# A nanobody against the 4'-phosphopantetheinyl transferase AcpT

The starting design is a 115-residue nanobody (VHH) that sits against several loops and the N-terminal strand of AcpT, using both its CDRs and its framework. Structures and effects all come from computational prediction, and none has been confirmed by experiment.

Target: MYQVLLGKISSLSTDQWAQALSQYAPQGAQRARWLAGRGLLSRVLAPQPLPEIVYREQGKPVFADEYPLWFSVSHSEDDIALIISDEGDVGCSLEHIRPQENWPTLANAVFSNAEHDALEKETSENKLSTFWRIWTLKKAILKQRGGHSWQMVSIDSSAALHSTSQCRTGLLSLAVCTTTPFEITASLIHSVHAELAEK

Starting design: QVQLQESGGGLVQAGGSLRLSCAASGSISNIRMMTWYRQAPGKQREWVATMHRNGKTYYASSVEGRFTLSRDNAKNTVYLQMNSLKPEDTAVYYCNLLERFQWYWGQGTQVTVSS

Backbone model:
């Protein structure tokens, strides 16, 4: 079973779930993203307590003691996404589909031959969105594995068709990598807004 | 509505054993997990152990090796065998059920371990 949530960092970082975690949040530039992400996790698990979160060797946050839920958080600008599952490791990646003057250089550095072929088959007006789709898919696979960004070169999204899915919602590309088959669609994304404390 | 009923709590001496039961009933379509939590006086509720629908069991480090989950799928019941009980295991033990990311709680059963 999979649940995918999408919301705004500026909104979610100040709601009741985020405020309950404020004493644990880092200071500085990471604070709002941390609060939004931890607040979303707390909201999904409520009313049960948020389990302790620890970091794997390469920085992936996970629940301690092998607590049997798996999650991944991704953000781009003010947008944040969460995937949560009871079926094993997950990864998600969220990107704004926007002009990127360096996209041919980035693709040349990290795309596989099959990924290059997919990009070259596209019309010039579709190449940018195809670049972001492939990029987002590769990052979702990396996030599921818990690897560092420099490992993108070793990931081939065309070899992971059964474990990956991507959709576009507005100007966002959202990809997931899952242990069991899951097809993400815009209708399956739960849009989340800040909530005030309940009565 | 899903209903959960815990049973098997009581008073026991340190080093003793108890067996808790959690029975699920009502409008149940797809149980994902059945979980034990506990809450000692003045503390937050903590996770103890989980039975996943595939039969895999997961334990908090504080109870691993002493507590054992088992189930009777025909009765939608999970059992928690608690061995080598310590005074710090004293708490109200709650059963919890996950169905479609909806969480259902029982009323709890008191476990008291005397020194």
């Amino acid at each position: 079973m999979y649940q995918v949530l999408l919301g705004k960092i500026s909104s979610l970082s100040t709601d009741q779930w985020a405020q309950a975690l404020s004493q644990y949040a880092p200071q500085g530039a990471q604070r709002a993203r941390w609060l939004a992400g931890r607040g979303l996790l707390s909201r999904v698990l409520a009313p049960q307590p948020l389990p302790e979160i620890v970091y794997r060797e390469q920085g992936k946050p996970v629940f301690a003691d092998e607590y049997p839920l798996w999650f991944s958080v991704s953000h781009s600008e003010d947008d944040i996404a969460l995937i949560i599952s009871d079926e094993g490791d997950v990864g998600c990646s969220l990107e704004h589909i926007r002009p990127q003057e360096n996209w041919p250089t980035l693709a040349n550095a990290v795309f596989s031959n099959a990924e290059h072929d997919a990009l070259e088959k596209e019309t010039s007006e579709n190449k940018l969105s195809t670049f972001w789709r492939i990029w987002t898919l590769k990052k979702a696979i990396l996030k599921q594995r818990g690897g560092h960004s420099w490992q993108m070169v070793s990931i081939d999204s065309s070899a992971a068709l059964h474990s990956t899915s991507q959709c576009r919602t507005g100007l966002l590309s959202l990809a997931v990598c899952t242990t069991t088959p899951f097809e993400i669609t815009a209708s399956l994304i739960h849009s989340v807004h800040a909530e005030l404390a309940e009565k | 509505q899903v209903q959960l009923q815990e049973s098997g709590g009581g008073l026991v001496q340190a080093g003793g054993s108890l067996r808790l039961s959690c029975a699920a009933s009502g409008s149940i379509s797809n149980i994902r997990m059945m979980t034990w939590y506990r809450q000692a006086p003045g503390k937050q509720r903590e996770w103890v152990a989980t039975m996943h629908r595939n039969g895999k069991t997961y334990y908090a480090s504080s109870v691993e090796g002493r507590f054992t989950l088992s189930r009777d799928n025909a009765k939608n019941t999970v059992y928690l065998q608690m061995n080598s009980l310590k005074p710090e295991d004293t708490a109200v033990y709650y059963c919890n059920l996950l169905e479609r990311f909806q969480w259902y709680w029982g009323q709890g059963t008191q476990v008291t371990v005397s020194s």

Numbering is sequential along each chain rather than following an antibody scheme. The binder's R32 forms salt bridges with target D86 and E87, while its M33, W47, T50 and Y58 gather around target P68. In CDR3, F101 rests on target M1, Q3 and I84, and W103 on target Q48 and L69. Each step mutates the parent sequence, meaning the best design so far.

## The CDR2 edge

Step 1 is H52K, in CDR2, where the histidine hydrogen-bonds to the backbone of target D86. The variant scores level with the parent sequence, which stays in place. Lysine keeps that bond, adds one to the backbone of target P68 and packs on both residues. The cost of ordering a flexible, charged side chain may offset these additions.

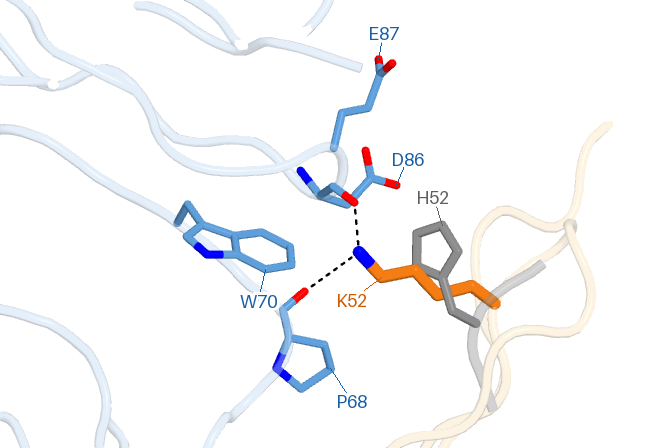
H52K near target P68, W70, D86 and E87, with the old side chain in gray, the new one in orange and target residues in blue. Here and below, any dashes link polar atoms that lie close in one sampled model; the discussion ignores those that don't recur across predictions.

Step 2, T57I, changes a CDR2 threonine that has no persistent contact with the target. The result is more likely to bind, by the model, and becomes the parent sequence. Isoleucine makes no lasting contact either, so the contacts leave this gain unexplained.

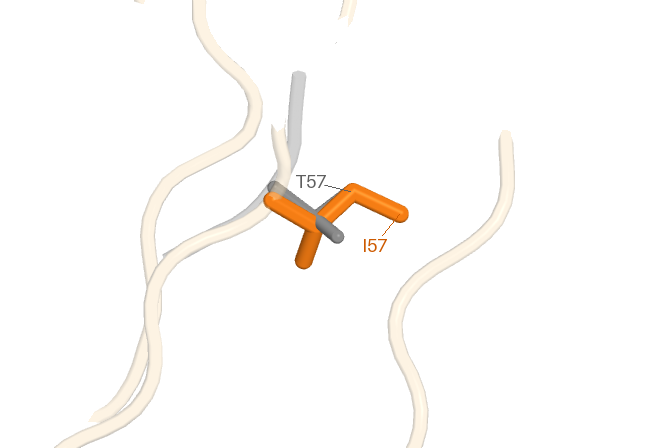
T57I, with no target residue near enough to be drawn.

## CDR3 and the target's N-terminus

Step 3 is R100I/W103Y, both in CDR3. The arginine only grazes target M1, while the tryptophan lies against target Q48 and L69. The pair is predicted to be severely damaging, and the model cannot place the binder reliably. Tyrosine may cover too little of the tryptophan's site, but losing the arginine could also matter.

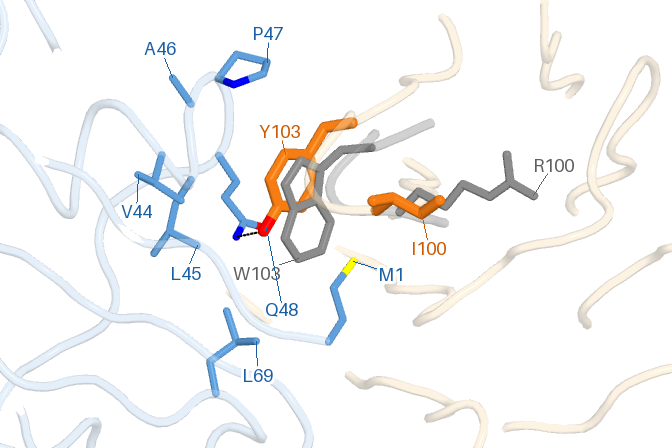
R100I/W103Y beside target M1, V44, L45, Q48 and L69.

In step 4, Y58S/F101G replaces a CDR2 tyrosine touching target E66 and P68 and a CDR3 phenylalanine touching target M1, Y2, Q3 and I84. This variant scores far below the parent sequence, and its binding mode is uncertain. Removing both rings probably strips away much packing surface, though their shares cannot be separated.

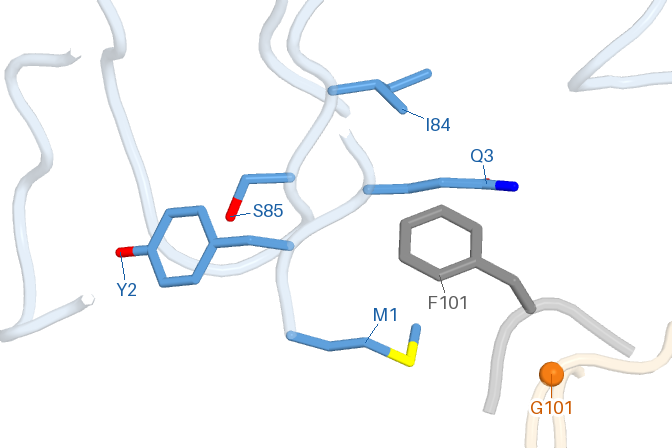
F101G, overlaid on the parent's pose, with target M1, Y2, Q3, I84 and S85.

Step 5, F101W, alters only the phenylalanine on that N-terminal patch. The design is expected to be a much stronger binder and takes over as the parent sequence. Tryptophan retains the old contacts and extends to target V44, L69 and S85. Nearby, the binder's W103 gains a hydrogen bond to the backbone of target V44 and packs on target L45, while framework Q44 meets target P49. The larger indole ring seems to fill a partly hydrophobic site and settle the surrounding loop.

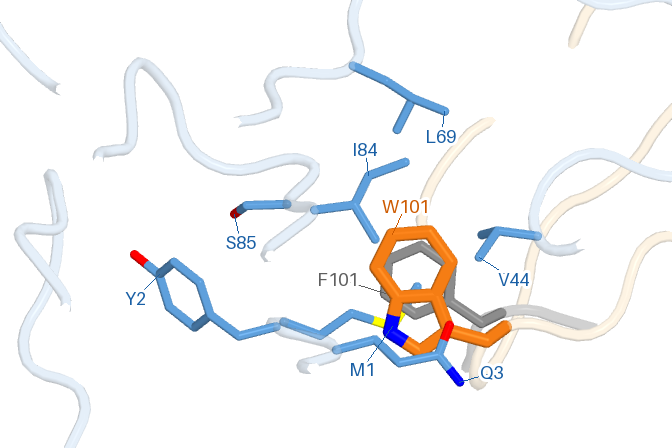
F101W among target M1, Y2, Q3, V44, L69, I84 and S85.

## The CDR2 and CDR3 contact patches

Step 6 is H52L/L98M. In the current parent sequence, H52 touches target P68 as well as bonding to the backbone of target D86, and L98, in CDR3, rests on target M1. The combination is predicted to be advantageous, and both mutations are carried forward.

L52 gives up the hydrogen bond and packs on target P68 and W70, while M98 stays on M1. The binder's Y58 also reaches W70, its S61 backbone bonds to target D65, and its Y37 trades packing on target Q48 for a hydrogen bond. Binder M33 leaves target P68, and binder Q44 leaves target P49. A nonpolar cluster around P68 and W70 could explain the gain, but neither mutation can be credited alone.

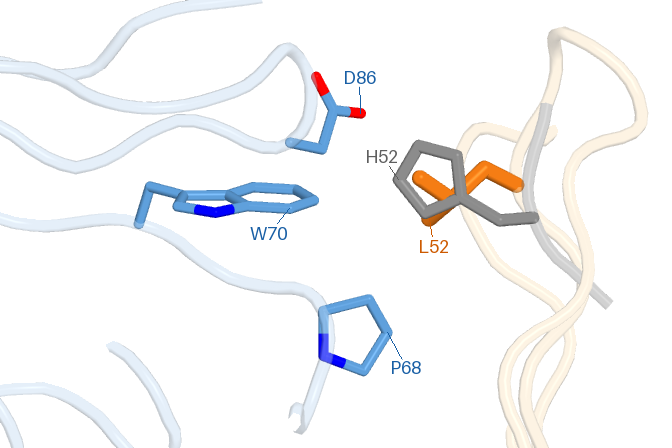
H52L next to target P68, W70 and D86.

Step 7, W101E, puts an acid in place of the tryptophan that spans the target's N-terminus, V44, L69, I84 and S85. By the model, binding becomes far less likely, and no dependable pose emerges. Glutamate offers little nonpolar surface, and burying its charge near V44 and I84 would presumably be costly.

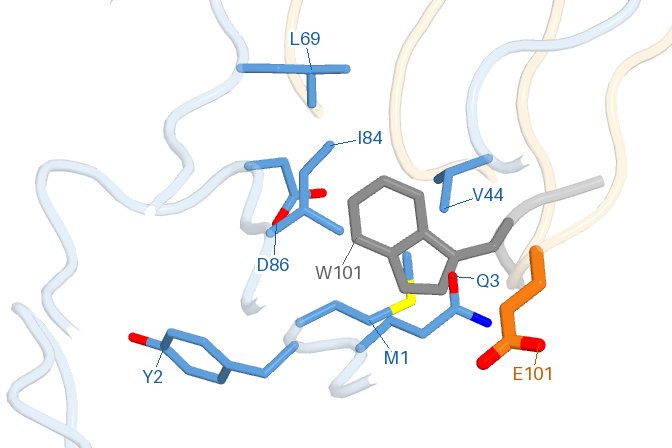
W101E, overlaid on the parent's pose, with target M1, Y2, Q3, V44, L69, I84 and D86.

Step 8 is L52V, at the leucine lying on target P68 and W70. A weaker binder is expected. Valine still touches P68 but no longer reaches W70, which suggests that a nonpolar side chain here needs leucine's length.

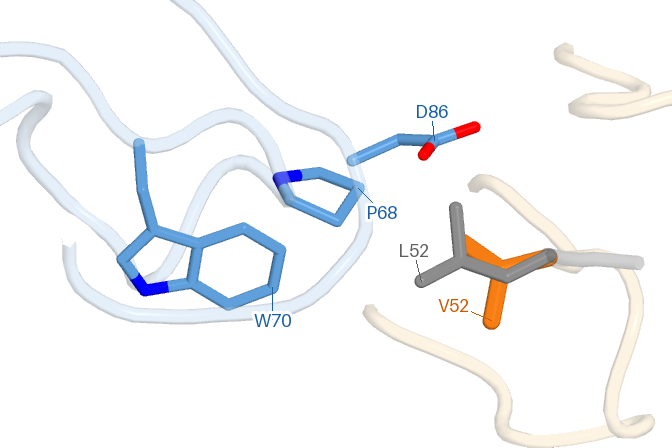
L52V next to target P68, W70 and D86.

## Around target M1, D86 and E87

Step 9, R32D, reverses the charge of the CDR1 arginine that packs on target M1 and pairs with target D86 and E87. The score falls far below that of the parent sequence. The salt bridges disappear, and the aspartate sits close to the equally negative D86. The binder's R100 now packs on M1, and its W103 loses target L69. Repulsion in place of attraction is the likely cause.

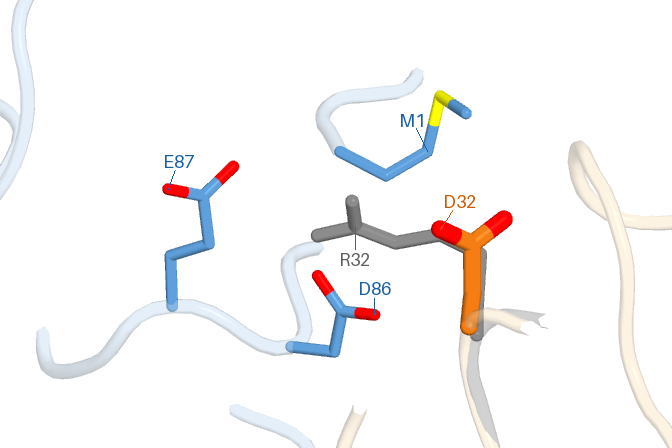
R32D facing target M1, D86 and E87.

Step 10 tries W101L at the tryptophan covering the patch from target M1 to I84. The mutation is predicted to be highly damaging, and the model finds no convincing placement. Hydrophobicity alone appears insufficient: leucine is smaller than either tryptophan or phenylalanine and lacks their flat face.

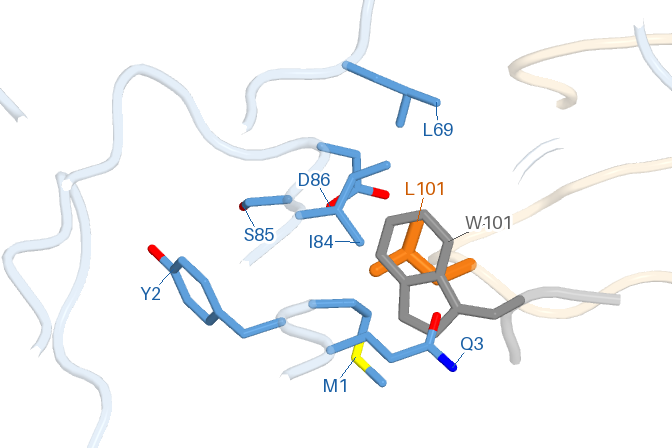
W101L with target M1, Y2, Q3, L69, I84, S85 and D86.

Step 11, L52V/W101Y, changes both the leucine on target P68 and W70 and the tryptophan on the N-terminal patch. The variant is expected to be a far weaker binder, and its pose is unresolved. L52V alone costs less, so tyrosine probably adds to the loss, perhaps by covering less of the site and bringing a hydroxyl into it.

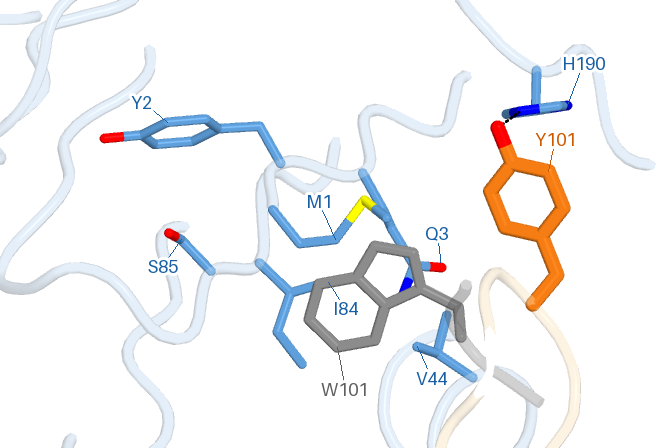
W101Y with target M1, Y2, Q3, V44, I84, S85 and H190.

Step 12 is R32Y/M98Y. Both original residues touch target M1, and the arginine also supplies the salt bridges to target D86 and E87. The model rates this design much less likely to bind and gives it no trustworthy pose. Loss of the positive charge would agree with R32D, although crowding by the new rings may contribute.

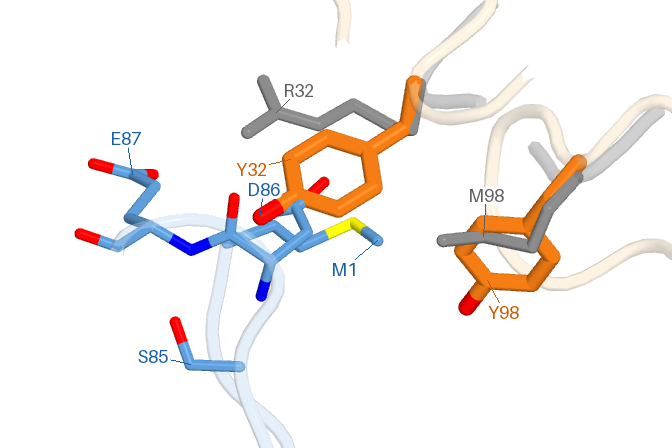
R32Y/M98Y, overlaid on the parent's pose, with target M1, S85, D86 and E87.

## The target loop from D65 to L69

Step 13, M33S, shortens the CDR1 methionine that rests on target L69. It scores below the parent sequence. Serine keeps no regular contact with the target, and framework W47 loses its packing on target D65. A small polar residue probably leaves a gap beside L69.

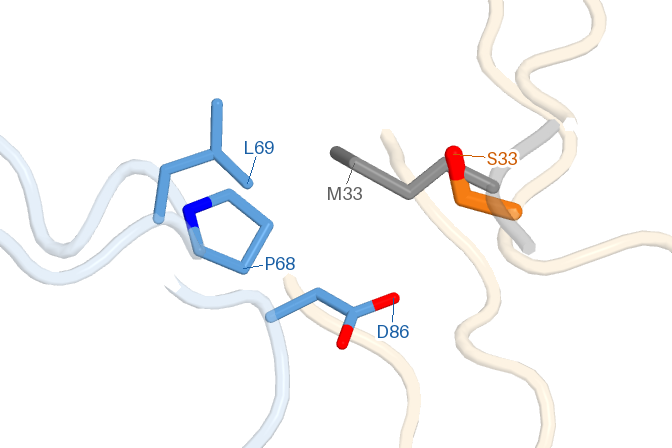
M33S near target P68, L69 and D86.

Step 14 is T50S/L52R, in CDR2, where the threonine touches target P68 and the leucine touches both P68 and W70. The pair is predicted to be damaging. S50 stays on P68, while R52 leaves it, keeps W70 and bonds to the backbone of target D86. The binder's M33 and Y37 regain packing on target P68 and Q48, respectively, but its S61 loses the backbone bond to target D65. Looser CDR2 packing on the proline may be responsible, though either mutation could carry the cost.

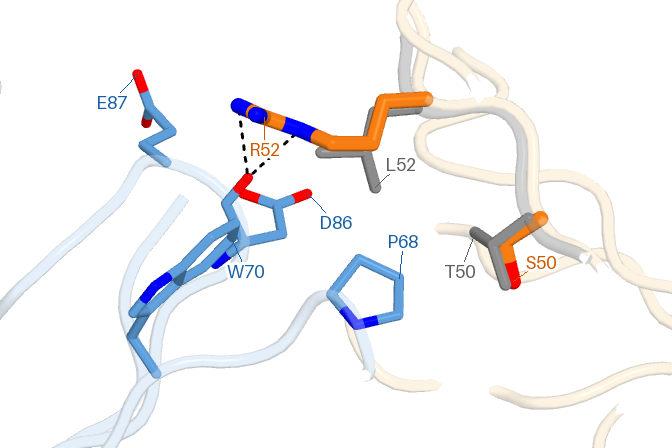
T50S/L52R near target P68, W70, D86 and E87.

Step 15, Y58I/R100K, replaces the tyrosine on target P68 and W70 and the arginine that brushes target M1. A much weaker binder is expected. K100 remains at the fringe, while I58 touches only P68. The binder's L52 also loses W70, and its S61 no longer bonds to target D65, although its M33 regains P68. These changes point to the missing tyrosine ring, but R100K is not tested separately.

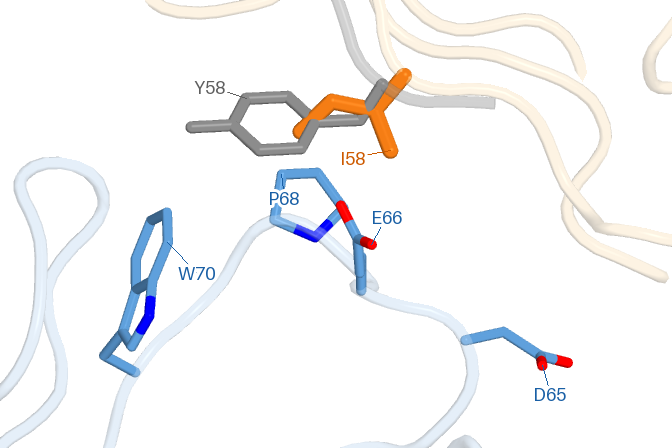
Y58I with target D65, E66, P68 and W70.

## The interface as a whole

The best design is the one from step 6, carrying H52L/T57I/L98M/F101W. It scores far above the starting design, and its interface is predicted with confidence.

Final design: QVQLQESGGGLVQAGGSLRLSCAASGSISNIRMMTWYRQAPGKQREWVATMLRNGKIYYASSVEGRFTLSRDNAKNTVYLQMNSLKPEDTAVYYCNLMERWQWYWGQGTQVTVSS

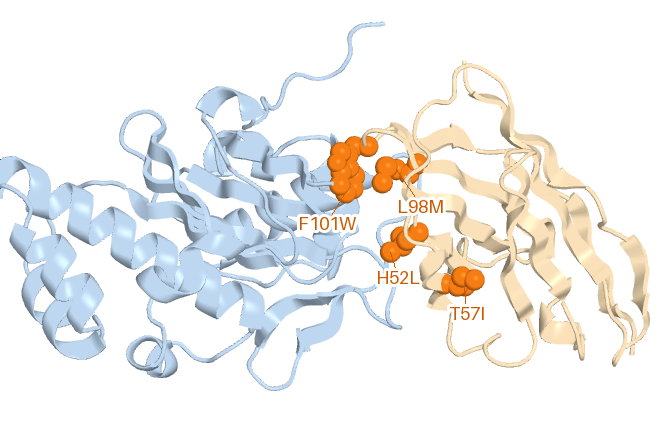
The final complex, with the target in pale blue, the binder in pale orange and side chains that differ from the start as orange spheres.

The predictions favor a broad aromatic ring at binder position 101, with tryptophan the best tried, against the target's N-terminus, V44, L69 and I84. They favor a positive charge at 32, facing target D86 and E87, and a long nonpolar side chain at 33, on target L69. Target P68 and W70 appear best covered by leucine at 52 together with tyrosine at 58. Isoleucine at 57 helps for unclear reasons, while the case for Y58, M98 and W103 rests on paired mutations. The binder's framework residues Y37, R45, W47, S61 and W105 complete the modelled interface but are not varied.

The model disfavors acids at binder positions 32 and 101, smaller side chains at 101, and shortening at 33 or 52. Extra hydrogen bonds at 52 bring no predicted gain on their own.